# Tuning an antibody against an antitoxin domain

The target was an antitoxin Xre/MbcA/ParS-like toxin-binding domain-containing protein from Pseudomonadota.

Target sequence: MSALTTKDVAQRLHRYDLDELIDRGAQIFGDKERFFQWMLNSQDTFNGIRPIDILDSEDGKEELIDTLTVLENAHQYG

Starting antibody Fv, with heavy and light chains each numbered sequentially: VH: QVQLQQSGPELVRPGVSVKISCKGSGYSFRFNNIHWVKQSHAESLEWIGVISPYNGEKNYNQKFKDKATMTVDISSSTAYLELARLTSEDSAIYYCARSPLLVPIIQYWGQGTLVTVSS VL: DIVMTQTPKFLLVSAGDKVTITCKASQSVSNYLTWYQQKPGQSPKLLIYYASVRAAGVPDRFTGSGYGTDFTFTISTVQAEDLAVYFCQQIYSDVFTFGGGTKVEIK

The two are predicted to dock like this:
């Protein structure tokens, strides 16, 4: 019953004091909804982990921030 | 600061096994994947596979699935590579390396472990 | 497996020369291509990821470009400390594969 939605992504980012990532993610992925979908989907076929899953800890928040920086750099230079 | 420290060199006889360790420090061990890479000489790097400490999932290069076993111990922040039934073709430097949990970019490498299989 | 063909195998150059190294993939790997430097007696070091993005602390003289199957790595003005073997690696498929390496020596 408790499947996460894009509204849940926004609420969870706010809860963790990460609201500033919404604009960064929108810039990287084209819009806010695409960023939220990226947060909800596994990025690696072997381990099945979604970006949203790791936000329960300070280390996971840092990892998300670092990951967005990596993707941001790739986006800017193609 | 960020460090992957591997166990020391191994000199072994053919037919035995060896277990190499790779201890992480200065970063979040469970939020980084560990890759293993074989270097048989200066121009030969081969990817063995990847293991995720986050959930224990693994992906092996098919070439190595009967040779190599990857494990992790989260409590000691250590990854292991076990090489079975060694032959002279297994003589190489073996590296551990880490990538972020969410992207496959290998950013940091251990110092390497020399394995020599003598006849 | 995706085969990465790296050329040339060896370069002997003078300090200040431009170095160009090519990797060709047997099938498209999009921009999922990394470049590493391995100095004598050292571990590989990440230089370039996603074909063209310099890793933190990597000098501007190192650049990468390409998409799909054809990738180029360049050192604009090679320096003595750039003596190393350089490798490409694709990270597109579930089995990562390396190029055969390019040894760069400075005369």
């Amino acid at each position: 019953m408790s499947a996460l939605t894009t509204k849940d992504v926004a609420q969870r980012l706010h809860r963790y004091d990460l609201d500033e990532l919404i604009d960064r993610g929108a810039q990287i992925f084209g819009d806010k909804e695409r960023f939220f979908q990226w947060m909800l989907n596994s990025q690696d076929t072997f381990n099945g982990i979604r970006p949203i899953d790791i936000l329960d800890s300070e280390d996971g928040k840092e990892e998300l921030i670092d990951t967005l920086t990596v993707l941001e750099n790739a986006h800017q230079y193609g | 600061q960020v460090q992957l420290q591997q166990s020391g060199p191994e000199l072994v006889r053919p037919g035995v096994s060896v277990k190499i360790s790779c201890k992480g420090s200065g970063y979040s061990f469970r939020f980084n994947n560990i890759h293993w890479v074989k270097q048989s000489h200066a121009e030969s790097l081969e990817w063995i596979g990847v293991i995720s400490p986050y959930n224990g999932e693994k992906n092996y290069n098919q070439k190595f699935k009967d040779k190599a076993t990857m494990t992790v111990d989260i409590s000691s922040s250590t990854a292991y590579l076990e090489l079975a039934r060694l032959t002279s073709e297994d003589s190489a430097i073996y590296y551990c390396a880490r990538s972020p949990l969410l992207v496959p970019i290998i950013q940091y490498w251990g110092q390497g472990t020399l394995v020599t299989v003598s006849s | 497996d995706i085969v990465m063909t790296q050329t040339p195998k060896f370069l002997l150059v003078s300090a200040g020369d431009k170095v160009t190294i090519t990797c060709k993939a047997s099938q498209s790997v999009s921009n999922y291509l990394t470049w590493y430097q391995q100095k004598p007696g050292q571990s590989p070091k990440l230089l370039i990821y996603y074909a063209s993005v310099r890793a933190a602390g990597v000098p501007d003289r190192f650049t990468g470009s390409g998409y799909g199957t054809d990738f180029t790595f360049t050192i604009s003005t090679v320096q003595a400390e750039d003596l190393a073997v350089y490798f490409c690696q694709q990270i597109y498929s579930d089995v990562f594969t390396f190029g055969g390496g390019t040894k760069v020596e400075i005369k």

All structures and binding outcomes here were computed, not measured.

## 1. Heavy V50I and light Y49L

Heavy V50, in CDR-H2, rested against target F46, while light Y49, in the framework, packed against target V70. Changing them to isoleucine and leucine was predicted to impair binding, so the starting design remained the running best. Heavy I50 still met F46, but light L49 lost V70 and only grazed target A74. Leucine's shorter reach may have been the cost, though the changes were not tested separately.

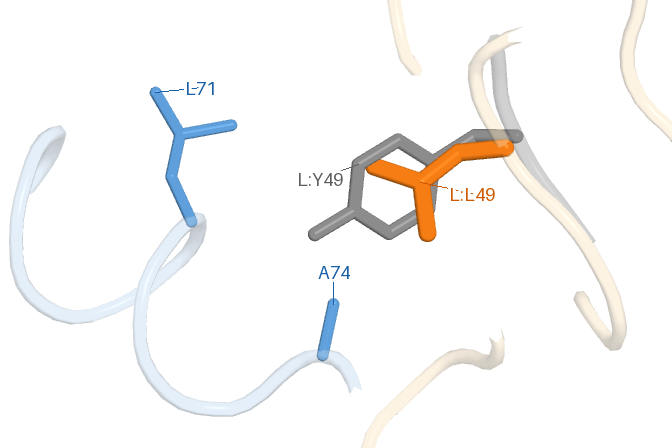
Light Y49L near target L71 and A74, with the old side chain overlaid in gray, the new one in orange and target residues in blue. Here and below, any dashes link polar atoms that lie close in one sampled model; the text counts only contacts that most of the models share.

## 2. Heavy S28D and light Y50F

Heavy S28, in CDR-H1, had no consistent partner, and light Y50, in CDR-L2, lay against target L71 and A74. Adding a charge at one and removing a hydroxyl from the other was expected to hurt badly. No reliable binding arrangement emerged, leaving no contacts to explain why. The aspartate may have been repelled by this acidic target, but either change could have been responsible.

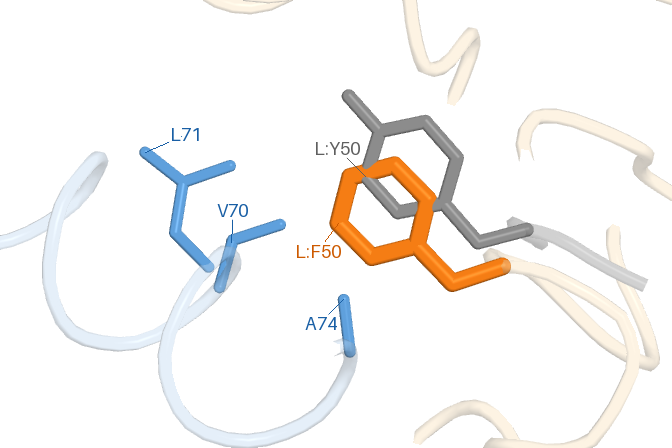
Light Y50F beside target V70, L71 and A74.

## 3. Light S52R

Light S52, in CDR-L2, made no lasting contact with the target. Arginine here was predicted to leave binding about the same and was not kept. It did hydrogen-bond to the backbone of target A74 and lean on Y77. Such exposed contacts may barely repay the cost of immobilizing a flexible side chain.

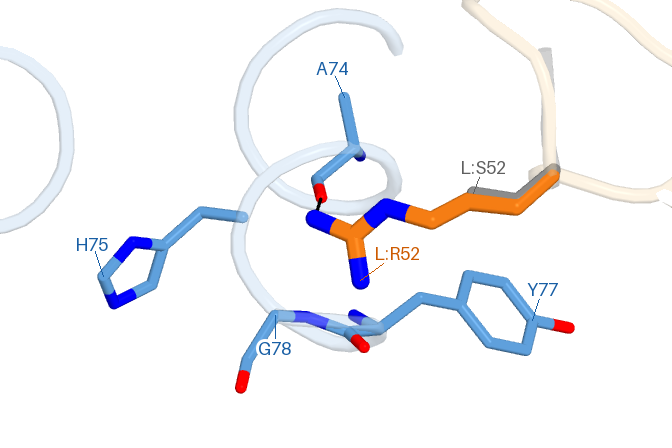
Light S52R with target A74, H75, Y77 and G78.

## 4. Heavy P100L

Heavy P100, in CDR-H3, only brushed target E63. Leucine was predicted to improve binding, and this candidate became the running best. Heavy L100 packed against target E63 and V70, and the next three loop residues each gained a contact, although heavy F31 lost E63. Leucine probably reached helix surface that proline could not, while freeing the loop's backbone to settle.

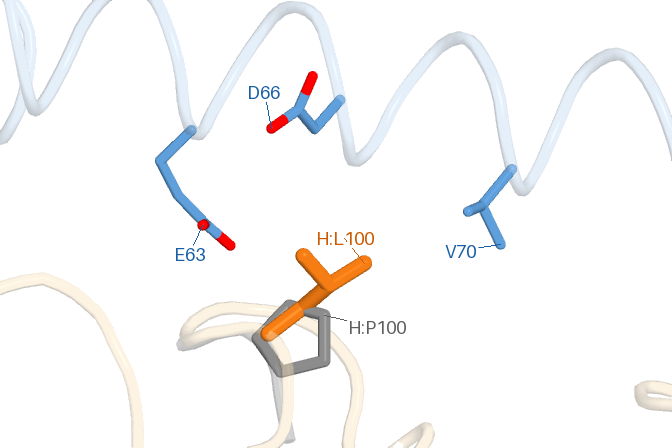
Heavy P100L with target E63, D66 and V70.

## 5. Light Y49F and R54D

Light Y49 now touched target V70 and hydrogen-bonded to N73, while light R54, in CDR-L2, skimmed target Y77. The double change was expected to hurt and was dropped. Light F49 retained V70 but had no hydroxyl to offer N73, and light D54 found no stable partner. The missing bond, the added negative charge or both could account for the decline.

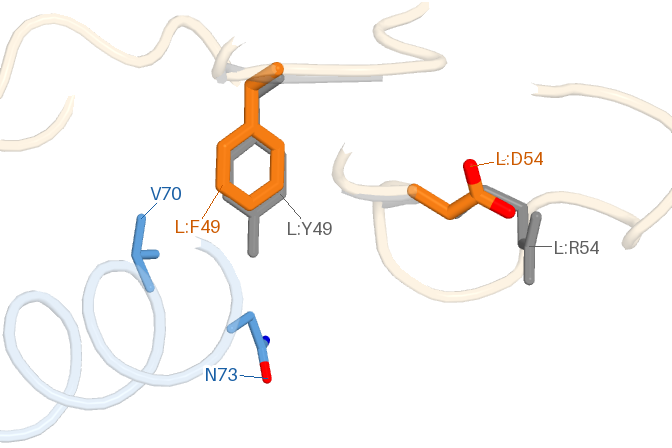
Light Y49F and R54D, shown with target V70 and N73.

## 6. Heavy N33M and P104F

Heavy N33 in CDR-H1 and heavy P104 in CDR-H3 both bordered target F46. Enlarging the two was predicted to impair binding severely. The complex could not be modelled with confidence, so the cause remained uncertain. Methionine and phenylalanine normally suit an aromatic partner, but here they may have crowded it, or losing proline may have distorted the loop.

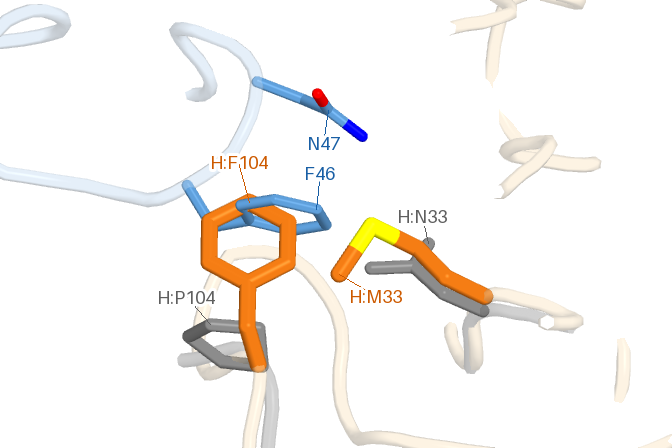
Heavy N33M and P104F laid onto the earlier design's pose, near target F46 and N47.

## 7. Heavy L100M and L102H

Heavy L100 covered target E63 and V70. Heavy L102 nestled among target T45, I49, P51 and T67, with a backbone hydrogen bond to F46. This pair of CDR-H3 changes was expected to hurt greatly. The antibody shifted, with heavy M100 meeting target D66, T67 and V70, and heavy H102 touching P51 and I54 and bonding to I49's backbone. Polar histidine plausibly suited this largely nonpolar patch poorly, though methionine may have shared the blame.

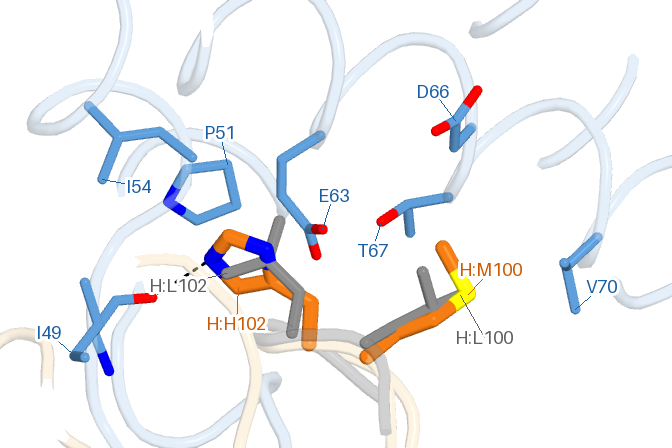
Heavy L100M and L102H among target I49, P51, I54, E63, D66, T67 and V70.

## 8. Heavy Y54N

The ring of heavy Y54, in CDR-H2, spanned target I49 and I54. A steep loss of binding was predicted when asparagine replaced it. Heavy N54 kept I49 and hydrogen-bonded to the backbone of target N47, but no longer reached I54. The new bond apparently could not replace a broad ring covering two isoleucines.

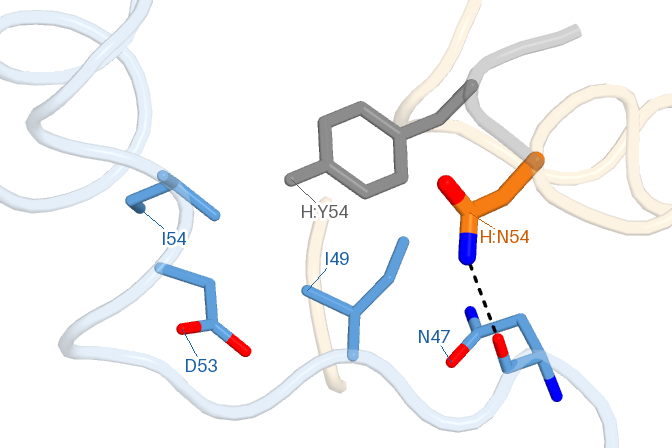
Heavy Y54N with target N47, I49, D53 and I54.

## 9. Heavy F31K

Heavy F31, in CDR-H1, lay across target I54, D59 and G60. Lysine was predicted to impair binding drastically, and the model gave no trustworthy placement for the antibody. Despite the nearby acids, this site probably needed a flat, nonpolar face, which can sit closely over a glycine and against an isoleucine.

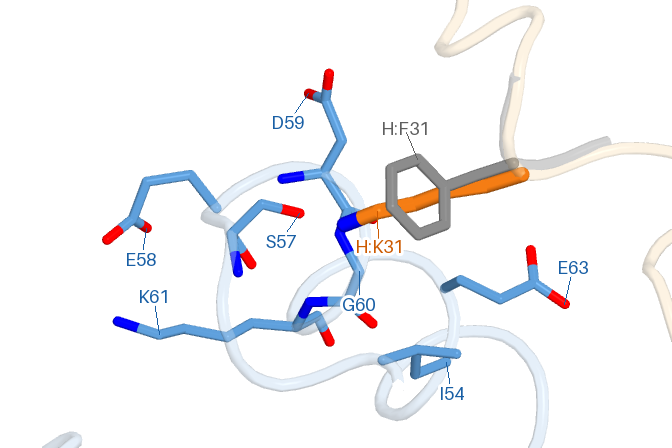
Heavy F31K laid onto the earlier design's pose, near target I54, D59, G60 and E63.

## 10. Heavy Y54E

Heavy Y54, still resting on target I49 and I54, was next changed to glutamate. This was expected to hurt severely, and no dependable complex emerged. Like asparagine, glutamate gave up the ring, suggesting again that the isoleucines needed nonpolar cover. Its charge may also have clashed with target D53.

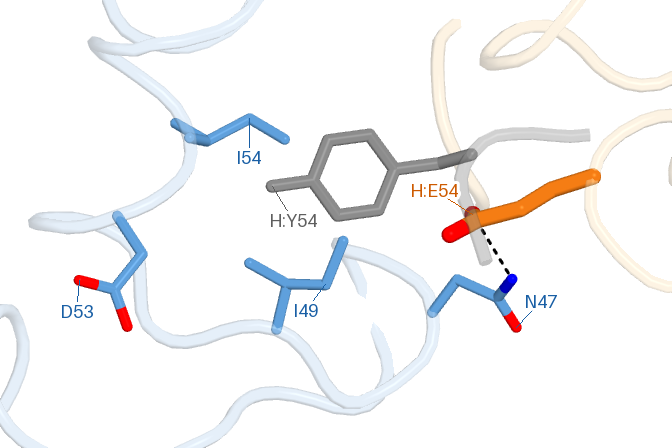
Heavy Y54E near target N47, I49, D53 and I54.

## 11. Heavy N32R

Heavy N32, in CDR-H1, made only glancing contact with target E63. Arginine was expected to help, and it joined heavy L100 in the running best. Heavy R32 formed salt bridges with target E63 and D66, and heavy L100 also came to touch D66. The two acids lie about one helical turn apart, so a single long, positive side chain could engage both, which likely explained the gain.

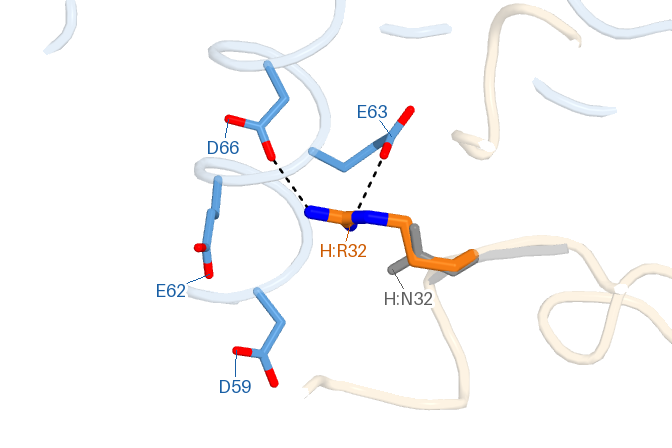
Heavy N32R with target D59, E62, E63 and D66.

## 12. Light Y50V

Light Y50 sat against target L71 and A74. Shrinking it to valine was predicted to impair binding. Light V50 touched target N73 and A74 but missed L71, and several CDR-H2 contacts with target F46 disappeared as others formed. Valine was probably too short to seat the light chain in the same way.

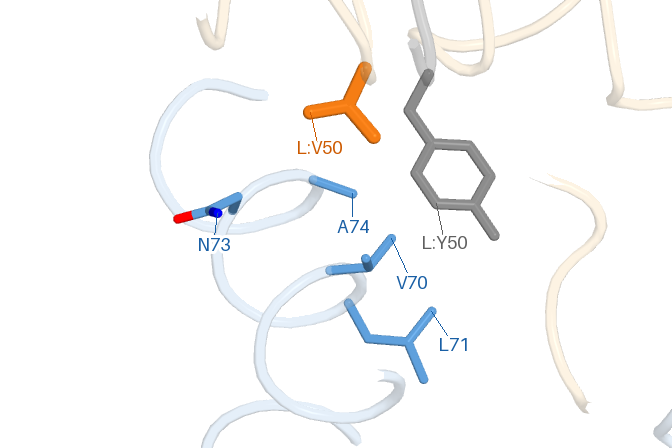
Light Y50V with target V70, L71, N73 and A74.

## 13. Light F96Y

Light F96, in CDR-L3, scarcely reached target T45. Tyrosine was expected neither to help nor to hurt, and the running best stood. Light Y96 made no consistent contact, so its added hydroxyl seemed to have little to work with.

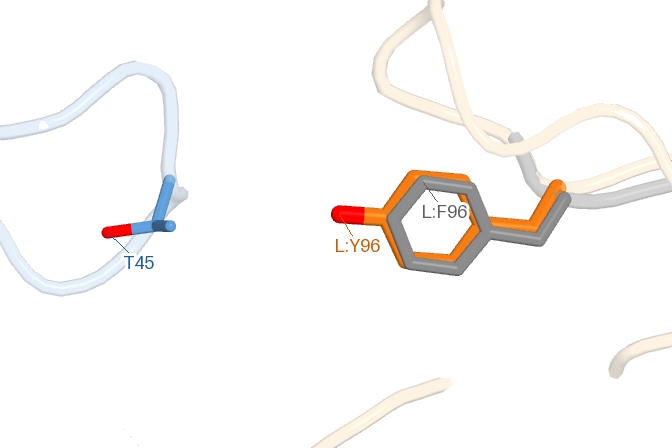
Light F96Y near target T45.

## 14. Light S52R and V53A

In CDR-L2, light S52 now grazed target Y77, while light V53 touched target N73, A74 and Y77. Together, the changes were predicted to improve binding, and both entered the running best. Light R52 lay along Y77 and hydrogen-bonded to the backbones of Y77 and G78, while light A53 retained A74 and Y77. Across the interface, contacts with target F46 shifted from CDR-H2 toward CDR-H3.

Arginine alone had made little difference, so a smaller neighbor may have let it settle. However, alanine was never tried alone, and the heavy chain had changed since that earlier candidate.

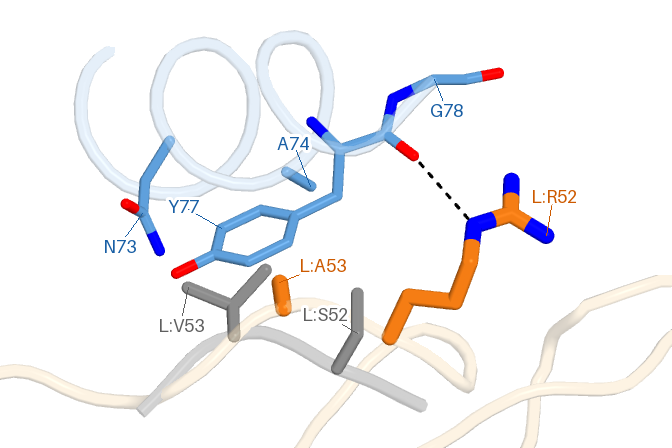
Light S52R and V53A with target N73, A74, Y77 and G78.

## 15. Light A53Y

Light A53 fitted against target A74 and Y77. Tyrosine in its place was expected to hurt. The ring touched only target N73, while heavy F31 lost target I54 and heavy L102 lost its backbone bond to target F46. Bulk here seemed to disturb the fit well beyond the light chain.

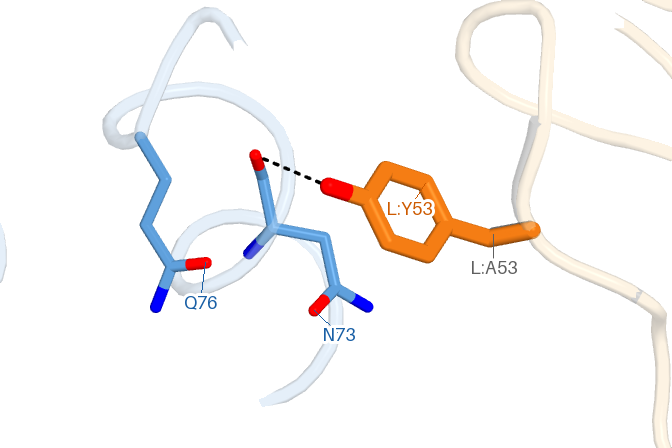
Light A53Y near target N73 and Q76, with the old binder laid onto the new pose.

## 16. Light A53M

The same alanine, beside target A74 and Y77, was changed to the more flexible methionine. This too was predicted to impair binding. Light M53 reached target N73 and A74 but not Y77, and the same heavy-chain contacts vanished as with tyrosine. Size, more than shape, appeared to be the problem.

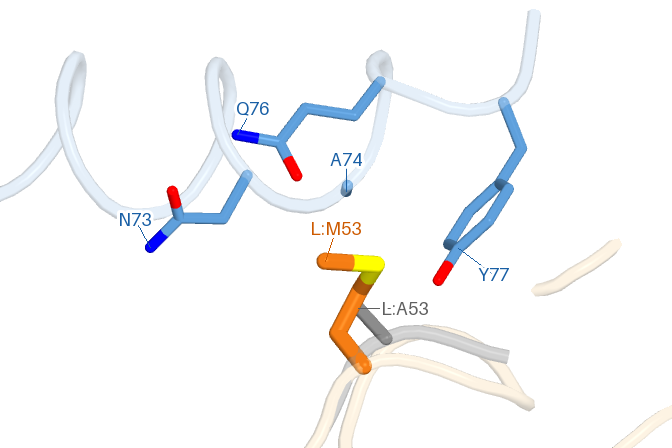
Light A53M with target N73, A74, Q76 and Y77.

## 17. Heavy R32D and light R52E

Heavy R32 bridged target E63 and D66, and light R52 held target Y77 and G78. Reversing both charges was expected to hurt greatly. Neither acid kept a stable contact, and heavy S28, L100 and L102 lost contacts too. Aspartate was probably repelled by the acidic helix, and glutamate could not donate hydrogen bonds as arginine had, but their separate costs were unknown.

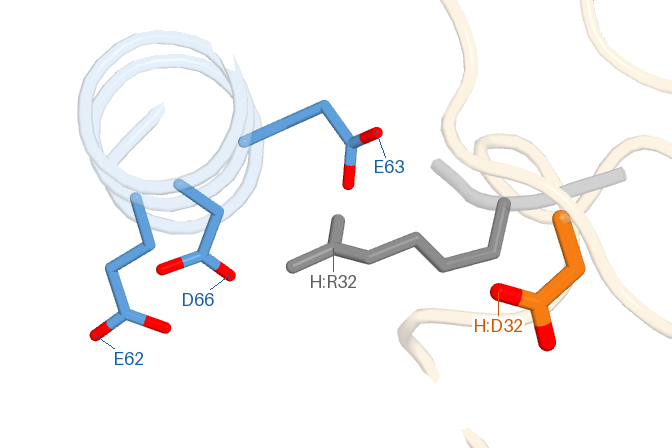
Heavy R32D near target E62, E63 and D66.

## 18. Heavy L102F and P104E

Heavy L102 touched target I49, P51, I54, E63 and T67 and made backbone hydrogen bonds with F46 and E63. Heavy P104 adjoined target F46. The prediction was that these changes would impair binding. Heavy F102 gained target R50 but lost T67 and both bonds, while heavy E104 stayed against F46. Either the larger ring or the loss of proline could have unsettled the loop.

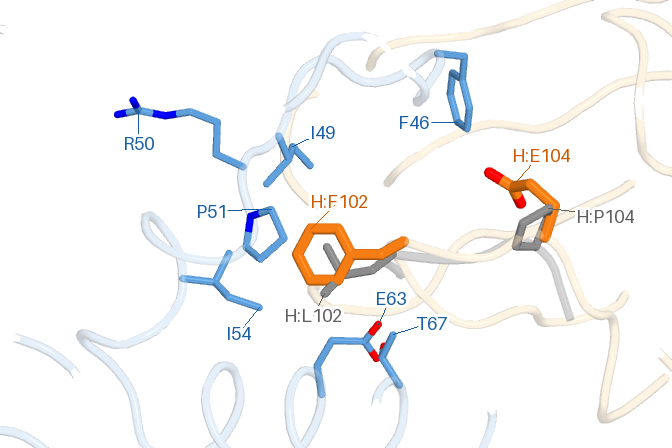
Heavy L102F and P104E among target F46, I49, R50, P51, I54, E63 and T67.

## The best design and what the target favored

Candidate 14 was the best overall, carrying heavy N32R and P100L with light S52R and V53A. Its interface was modelled confidently, and it was predicted to bind far better than the starting antibody.

Final sequence: VH: QVQLQQSGPELVRPGVSVKISCKGSGYSFRFRNIHWVKQSHAESLEWIGVISPYNGEKNYNQKFKDKATMTVDISSSTAYLELARLTSEDSAIYYCARSLLLVPIIQYWGQGTLVTVSS VL: DIVMTQTPKFLLVSAGDKVTITCKASQSVSNYLTWYQQKPGQSPKLLIYYARARAAGVPDRFTGSGYGTDFTFTISTVQAEDLAVYFCQQIYSDVFTFGGGTKVEIK

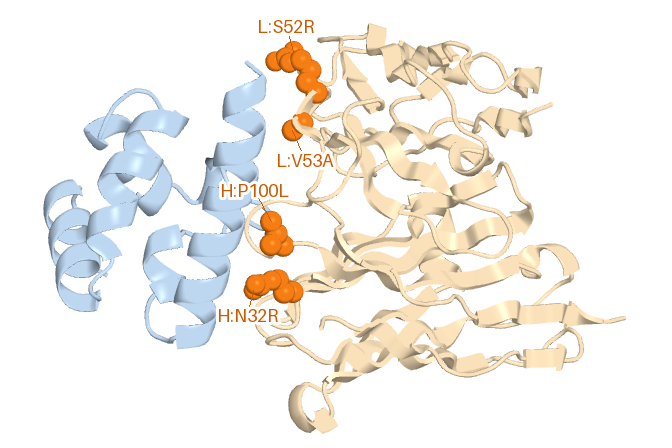
The final complex, with the target in pale blue, the antibody in pale orange and the changed side chains as orange spheres.

The predictions favored a nonpolar center, with aromatic heavy F31 and Y54 over target I54 and its neighbors, and heavy L100 reaching target V70. Heavy L102 lay among target I49, P51 and T67, and heavy N33 and P104 flanked target F46, although these three were only changed in pairs. Beside this center, the acidic target E63 and D66 favored arginine at heavy 32.

On the light chain, the preferred design kept tyrosines at 49 and 50 against target V70, L71, N73 and A74, and paired arginine at 52 with a small residue at 53 near target Y77. The predictions argued against polar replacements for heavy F31 or Y54, shrinking light Y50, and bulk at light 53. Every candidate that introduced an acidic residue was also predicted to bind less well, though most carried a second change.